# Designing a helical minibinder for YusO

The site on the HTH-type transcriptional regulator YusO from Betaproteobacteria posed a problem of mixed chemistry. Aromatic and aliphatic side chains lay among prolines, accessible backbone groups and charges of both signs. A binder had to cover the nonpolar parts while finding partners for any polar groups it cut off from water.

Target sequence: MNVGGTRRMLTHDEAHHDELASSTLKNFRIIFNSVRKHLSQIEALCGVSSSQLWVLWELHKSPGLRVTELAGKLSIHQSTASNLIEKLVKKSLISKKREDQDQRVVRLYLTQAGMEVILKAPGSPRGVLRDALDHLSIQDLLSLQQSLECLIGKIRLKDEADALMPLTDIQLSPPEHAG

Starting binder sequence: MGEREREEEREERKRRHGEALQQMKQIYQRWLAARAAAEGLPGEERRRREEAADRQSRADMADVKIEYPF

Co-folded model of the target and the binder:
């Protein structure tokens, strides 16, 4: 390390911090690109968004869910769940059925067409990020959670409600082509 | 060595994913058949049979392990 030139431009700690920040940003780019690639793969193979595929899978797993229950399972706003449901009903991939005892209660069911979409899935609708988190040790997961909370606290332009936004609604910048 | 082991893990995960999809397909077909069999029954009995079919499907799905071939 050259310390002799303009000796006070950067300290060792400042240079090390810059290297760690750059390396950390590179890791985030790998994560974001992996998520985007998986979302694109689902859409290309299944003809539905990742969130739509997740709804189909949850209804196969638990036939007869109500909208509020589905929103809870996906950890999203009820209005977002309602929009996903309406799109899937329009495609005839799920059906609604009112209860005989209370016509205000609507239950959701997977159709055979919806099952055929699930059969095309290249992997779990929970996504590559959730799968990676499930394979971390508890110690690593706790450490990561703490570091992420610290980082989120430093972000000035954030909305806590984004925790309930599906990843499919988050746009990431495409790579630039050097033509 | 490590490259070959990673490829073998990826292929095994892909195979297990296919097995999970086949289990899900079989579970769906059983559920569909059980619901169809209930359609001709009187209201209370039909509802009980439909609820039983739904409950059985949830139990069957609890045994399905989702695999990630990536």

The 70-residue binder had two helices and a C-terminal tail. Its first helix ran past the target's His60, Gln112 and Leu119, its second crossed Pro63, and its tail reached Trp57 and Pro122. All structures and binding effects here were computed rather than measured, and may be mistaken. Each mutant was built from, and compared with, the current lead, at first the starting design.

## Leu21Val/Tyr28Val/Asp54Ile

Predicted affinity fell sharply with Leu21Val/Tyr28Val/Asp54Ile, and the mutant could not be placed reliably on the target. In the current lead, Leu21 touched the target's Leu119 and Asp54 its Pro63. Tyr28 lay against target residues His60, Leu110, Gln112 and Met115 and hydrogen-bonded to the backbone from Leu110 to Gln112. Valine has neither that reach nor a hydroxyl, a plausible cost, though any of the three replacements could have contributed.

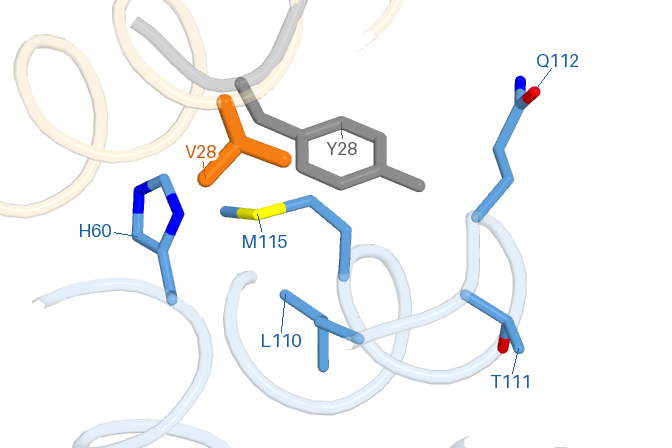
Tyr28Val, overlaid on the earlier pose near His60, Leu110, Gln112 and Met115, with the old side chain gray, the new one orange and target residues blue. The close-ups each come from a single predicted structure, whose polar contacts are dashed; the text goes by what most predictions agree on, which may be fewer bonds.

## Ile27Leu/Glu67Lys

Ile27Leu/Glu67Lys was predicted to diminish binding greatly, leaving the binding mode uncertain. Ile27, in the first helix, had only grazed the target's His60, and Glu67, in the tail, had no consistent partner. These contacts did not explain the loss.

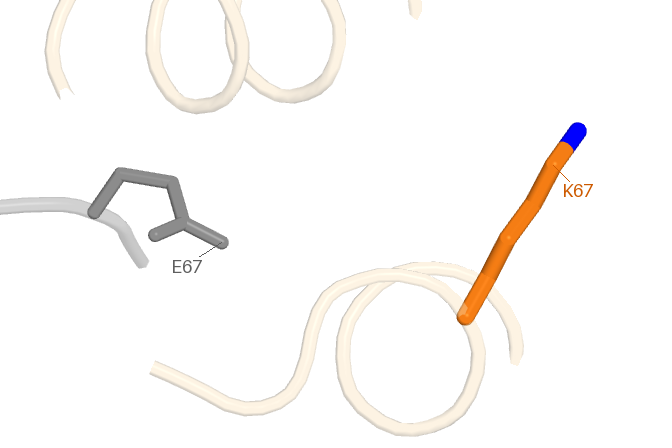
Glu67Lys, overlaid on the earlier pose, with no target residue near enough to draw.

## Ile27Thr/Arg58Asn

With Ile27Thr/Arg58Asn, predicted affinity was lower. Thr27 brushed the target's His60 much as isoleucine had. In the second helix, Arg58 had rested on the target's Ser62, whereas the shorter Asn58 only skimmed Lys61 and Ser62. The looser fit may have mattered, although the replacements were not separated and the binder's Phe70 gained a contact with target Leu39.

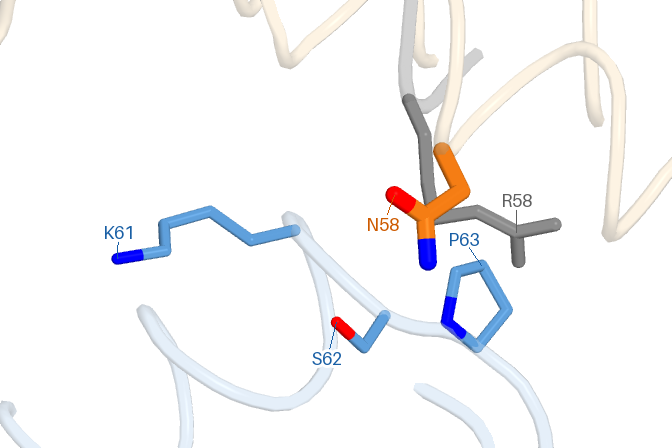
Arg58Asn beside the target's Lys61, Ser62 and Pro63.

## Arg35Trp

Arg35Trp left predicted affinity essentially unchanged. Arg35, in the first helix, had touched the target's Tyr109 while sitting near the like-charged Lys97. Tryptophan removed that pairing of positive charges and packed against both residues, and the binder's Tyr68 picked up target Gly123, Gly127 and Val128. The extra contacts brought no net advantage, and Arg35 stayed.

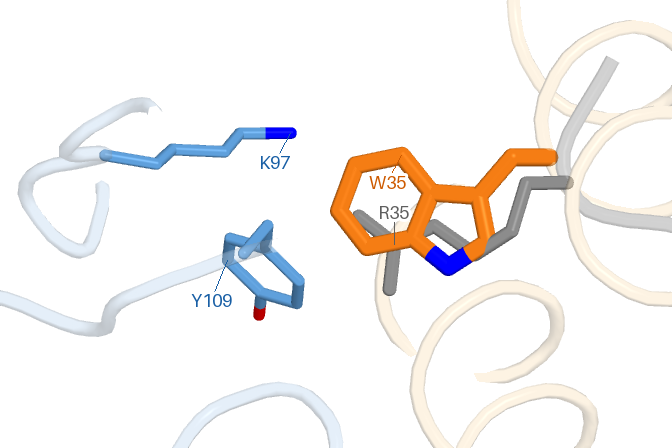
Arg35Trp with the target's Lys97 and Tyr109.

## Tyr28Leu/Glu50Asp/Arg58His

The modelled interaction got much weaker with Tyr28Leu/Glu50Asp/Arg58His, and no dependable pose emerged. Leucine could not supply Tyr28's hydrogen bonds to the target backbone. Shortening Glu50 may have strained its salt bridge with the target's Lys97, and histidine may have fitted Ser62 less well than Arg58 did. The individual costs remained unknown.

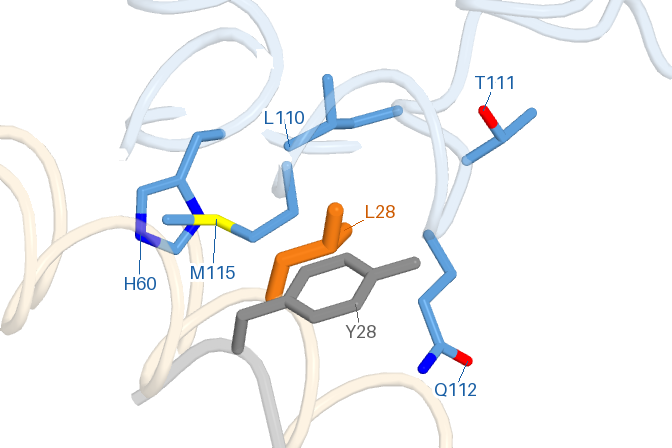
Tyr28Leu, overlaid on the earlier pose near the target's His60, Leu110, Gln112 and Met115.

## Arg35Val/Ser57Phe

Predicted affinity was far lower for Arg35Val/Ser57Phe, whose position on the target was unresolved. Arg35 had reached the target's Tyr109, and the small Ser57 of the second helix had sat against Pro63. A phenyl ring may have crowded that loop, or valine may have been too short to cover Tyr109.

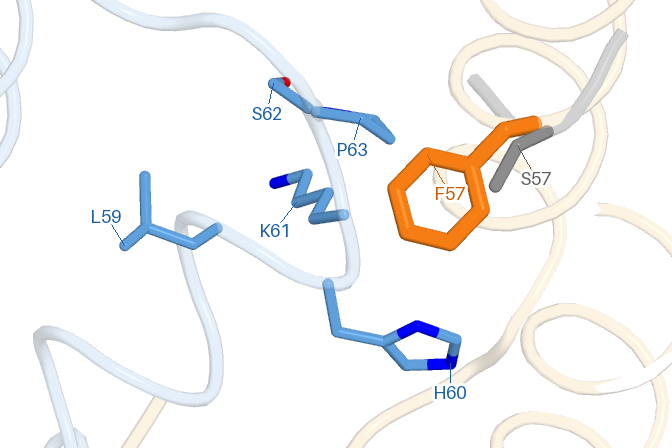
Ser57Phe, overlaid on the earlier pose beside the target's Leu59 to Pro63.

## Tyr28Trp

Tyr28Trp made little difference to predicted affinity. Tryptophan gave up tyrosine's backbone hydrogen bonds and its contact with the target's His60, but covered Leu110, Thr111, Gln112 and Met115 and hydrogen-bonded to Gln112. The binder's Phe70 also reached target Leu39. This suggested that another large aromatic able to hydrogen-bond could serve here, without tyrosine's exact bonding pattern. The current lead kept Tyr28.

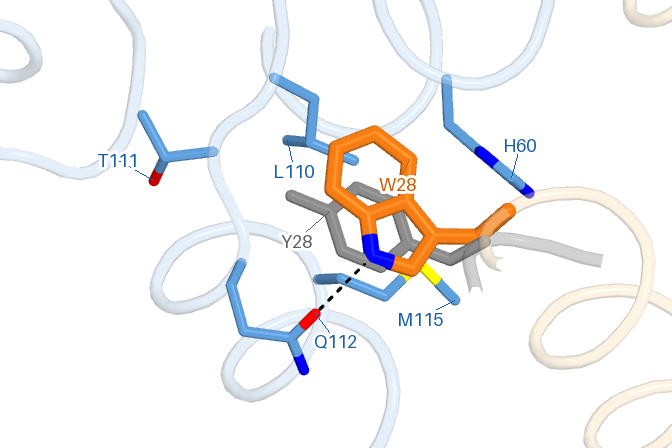
Tyr28Trp among the target's His60, Leu110, Thr111, Gln112 and Met115.

## Asp54Glu/Arg58Lys

Asp54Glu/Arg58Lys sent predicted affinity steeply down, with no trustworthy model of the complex. The original residues sat a helical turn apart, against the target's Pro63 and Ser62 respectively. Both replacements preserved charge, so side-chain length or shape may have mattered beside this loop.

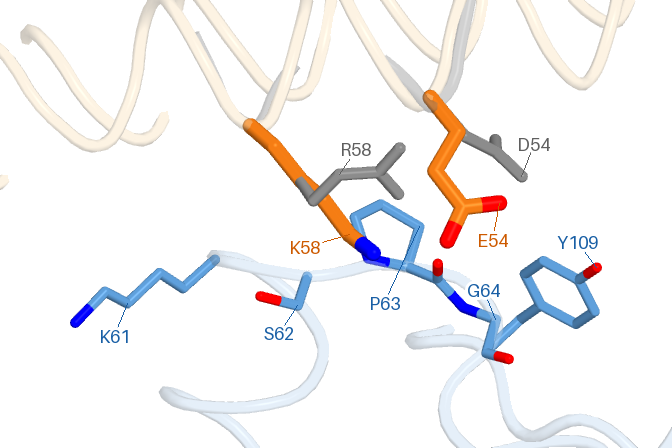
Asp54Glu/Arg58Lys, overlaid on the earlier pose near the target's Lys61 to Gly64 and Tyr109.

## Ile66Met/Pro69Arg

For Ile66Met/Pro69Arg, the modelled interaction was much weaker and its geometry doubtful. Ile66 had packed against the target's Trp57, and Pro69 against Pro122. Both new side chains were more flexible, and arginine also added charge while removing proline's restraint on the backbone. The tail may therefore have been less suited to this nonpolar surface.

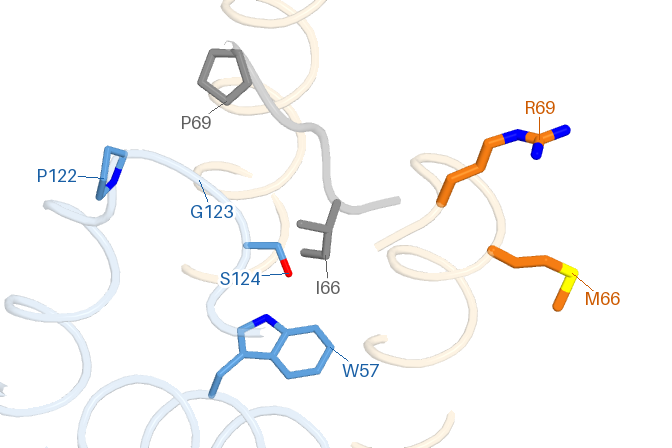
Ile66Met/Pro69Arg, overlaid on the earlier pose near the target's Trp57 and Pro122 to Ser124.

## Leu21Thr/Tyr28Glu/Trp31Tyr

A large drop in predicted affinity followed Leu21Thr/Tyr28Glu/Trp31Tyr, and no convincing pose was found. All three positions lay along the first helix's binding face: Leu21 on the target's Leu119, Tyr28 by Met115 and its neighbours, and Trp31 on Pro63 and Tyr109. Smaller or more polar side chains probably covered this strip poorly, though no single replacement could be blamed.

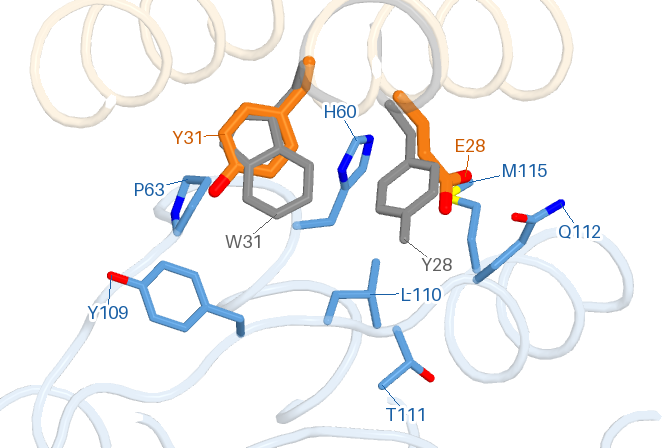
Tyr28Glu/Trp31Tyr, overlaid on the earlier pose near the target's His60, Pro63, Tyr109 to Gln112 and Met115.

## Asp54Asn

Predicted affinity rose with Asp54Asn, and this mutant became the current lead. Asparagine rested on the target's Pro63 just as aspartate had, so the contacts offered no explanation. A neutral amide may have been easier to shield from water beside proline in this particular design.

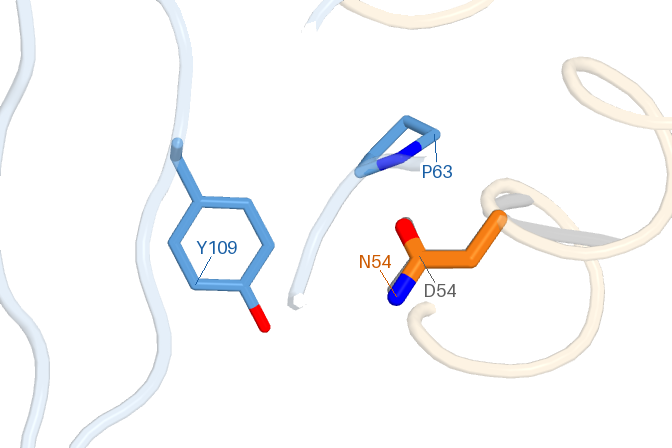
Asp54Asn near the target's Pro63 and Tyr109.

## Arg10Pro/Gln29Asp/Ile66Phe

Arg10Pro/Gln29Asp/Ile66Phe was predicted to boost binding, and all three replacements were carried forward. Position 10, early in the first helix, had no lasting target contact before or after. Asp29 lost the hydrogen bond that Gln29 had been making to the target's Gln112. Ile66 had touched target Trp57 and Ser124, while Phe66 retained only Trp57. Elsewhere, the binder's Phe70 gained target Thr168, and its Ser57 left Pro63. Aromatic packing on Trp57 was a possible source of the gain, but was never tested alone.

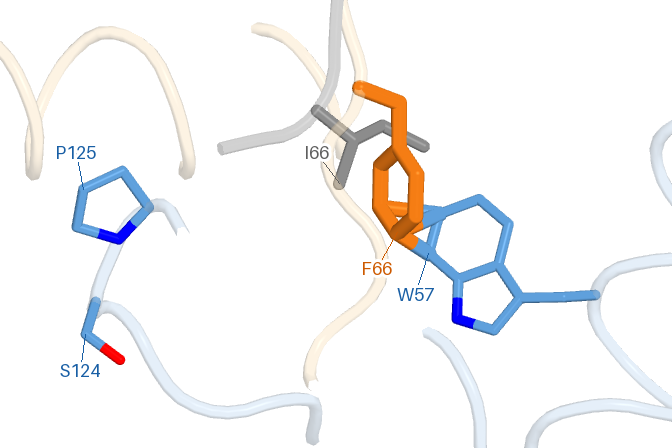
Ile66Phe with the target's Trp57, Ser124 and Pro125.

## Glu5Arg

Predicted affinity held steady with Glu5Arg. Glu5, near the binder's N terminus, had no regular partner, whereas arginine formed a salt bridge with the target's Asp134. Ion pairs at an interface's edge compete with water, which may be why this one added so little. It was not adopted.

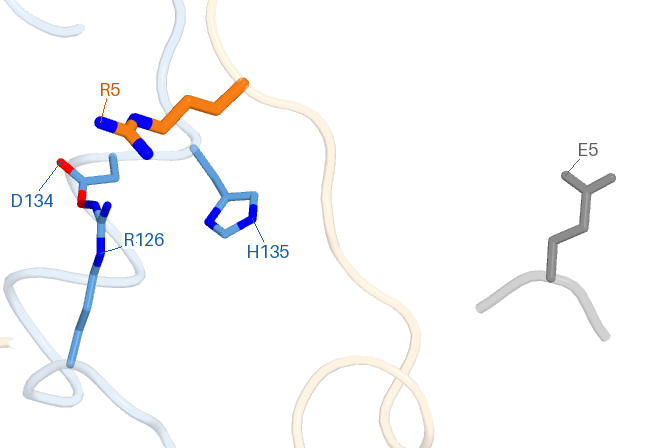
Glu5Arg near the target's Arg126, Asp134 and His135, with the old binder overlaid on the new pose.

## Gly40Ala/Tyr68Leu

The modelled interaction got stronger with Gly40Ala/Tyr68Leu, which became the current lead. Tyr68 had by then settled against the target's Trp54 and Trp57, with a hydrogen bond to Glu58. Leucine lost that bond but kept both tryptophan contacts, and the binder's Phe66 gained target Ala121. Position 40 stayed clear of the target, though alanine favors a helix more than glycine does. A better-fitting tail, a steadier first helix or both could have been responsible.

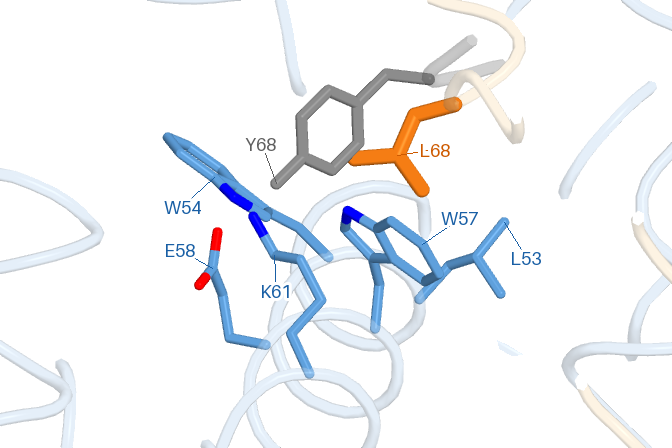
Tyr68Leu among the target's Leu53, Trp54, Trp57, Glu58 and Lys61.

## Leu68Glu

Leu68Glu lowered predicted affinity and was discarded. Glutamate no longer held against the target's Trp54 and Trp57. Other contacts went too: binder Met24 with target Met115, Phe66 with Ala121, and Pro69's backbone hydrogen bond to His38. Since tyrosine and leucine had both packed here, the tryptophans appeared to favor a hydrophobic partner, which may also have steadied the rest of the tail.

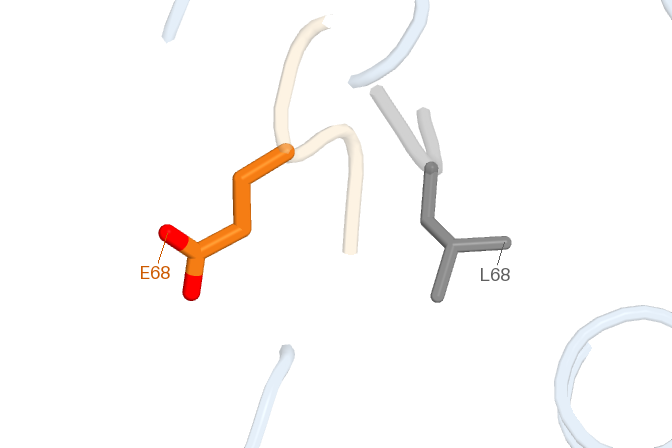
Leu68Glu, with the old binder overlaid on the new pose and no target residue near enough to draw.

## Glu50Gln

The modelled interaction was about as strong after Glu50Gln. Neutralizing this second-helix residue removed its salt bridge with the target's Lys97, and glutamine lay against Glu99 instead. The binder's Arg35 and Arg46 moved away from Lys97, Arg35 paired with Glu99, and Arg46 lost its salt bridge to target Asp100, which binder Arg47 and Glu51 now approached. These charges seemed able to trade partners at little cost. Glu50 was retained.

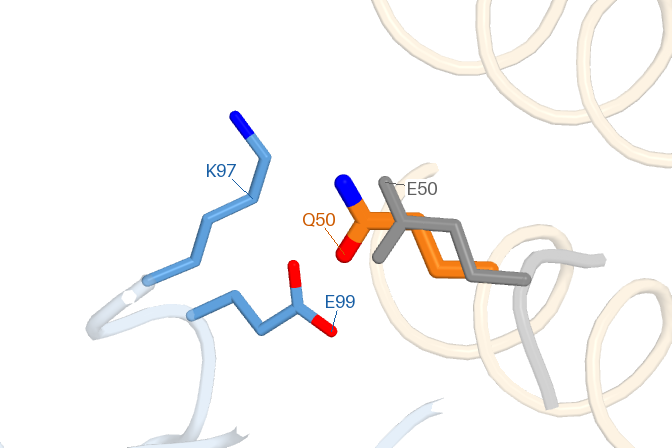
Glu50Gln with the target's Lys97 and Glu99.

## Arg47Ala

Arg47Ala had no appreciable effect on predicted affinity. Arg47, in the second helix, had made only glancing contact with the target's Gln101. Alanine lost this, and the binder's Phe70 lost target Pro166. The arginine apparently contributed little, but remained in the current lead.

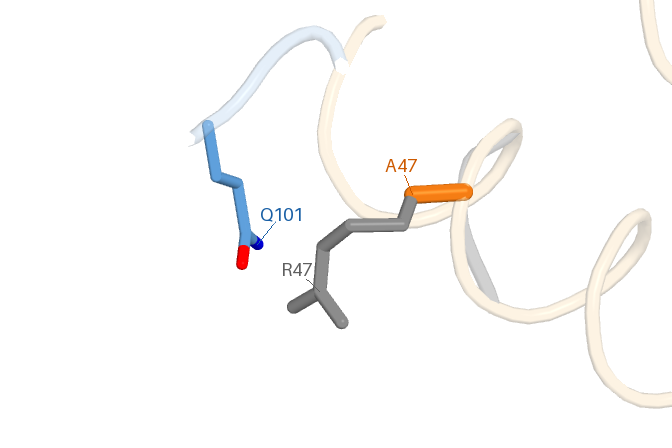
Arg47Ala near the target's Gln101.

## Asn54Asp

With Asn54Asp, predicted affinity stayed about level, and Asn54 was kept. Both side chains lay on the target's Pro63. Restoring aspartate did not undo the earlier gain, so asparagine's advantage may have depended on the surrounding sequence, or been less robust than it first appeared.

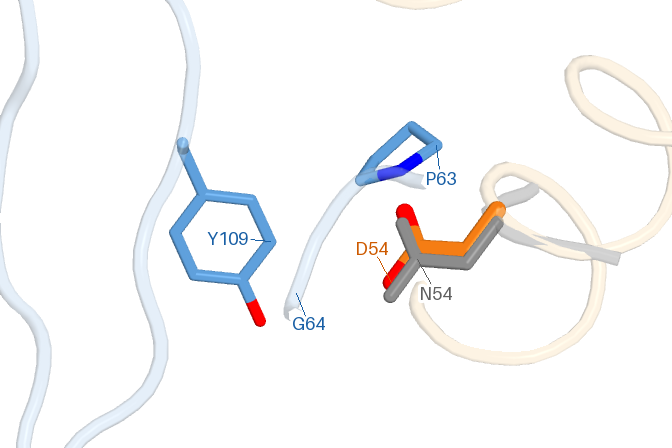
Asn54Asp beside the target's Pro63, Gly64 and Tyr109.

## The resulting design and what YusO asks of a binder

The best design carried Arg10Pro/Gln29Asp/Gly40Ala/Asp54Asn/Ile66Phe/Tyr68Leu. Its predicted affinity was far higher than that of the start, and its interface was modelled with confidence.

Final binder sequence: MGEREREEEPEERKRRHGEALQQMKQIYDRWLAARAAAEALPGEERRRREEAANRQSRADMADVKFELPF

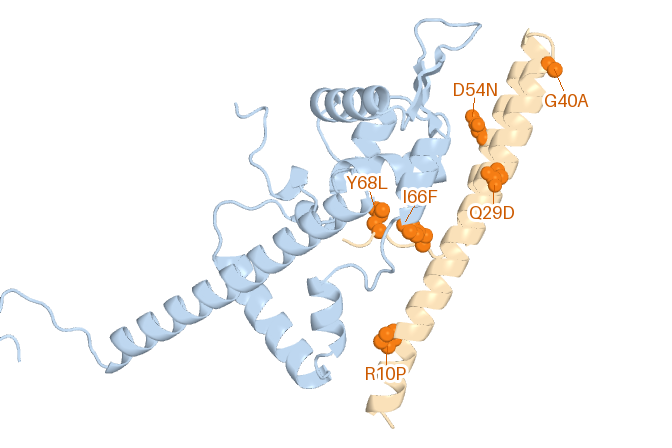
The whole final complex, with the target pale blue, the binder pale orange and side chains that differ from the start as orange spheres.

Along the first helix, the predictions favored a large aromatic with a hydrogen-bonding group at position 28, facing the target's Leu110 to Gln112 and Met115. Tyrosine and tryptophan both served. Around it, the best design kept Leu21 on the target's Leu119, Met24 on Trp57, His60 and Met115, and Trp31 on Pro63 and Tyr109. Its His17 hydrogen-bonded to the backbone of target Ala121 and Pro122.

In the tail, the predictions favored hydrophobic side chains, most clearly at position 68 against the target's Trp54 and Trp57. Phe66 covered target Trp57 and Ala121, Pro69 met Ile42, Leu53 and Pro122, and Phe70 lay among Leu39, Ile42, Ser50, Trp54, Pro166 and Thr168. Between these nonpolar residues, Glu67 formed a salt bridge with the target's Arg126.

On the second helix, the favored designs had a compact asparagine or aspartate at position 54 by the target's Pro63, Arg58 on Ser62, and Met61 against Trp57, His60 and Lys61. Changing the peripheral charges at binder positions 5, 35, 47 and 50 singly made little predicted difference.

The clearest thing to avoid was a negative charge at position 68. The predictions also disfavored mutants with a nonaromatic residue at 28, a bulky one at 57, or the loss of Arg58, Glu67 or Pro69, although each of those replacements was seen only alongside others.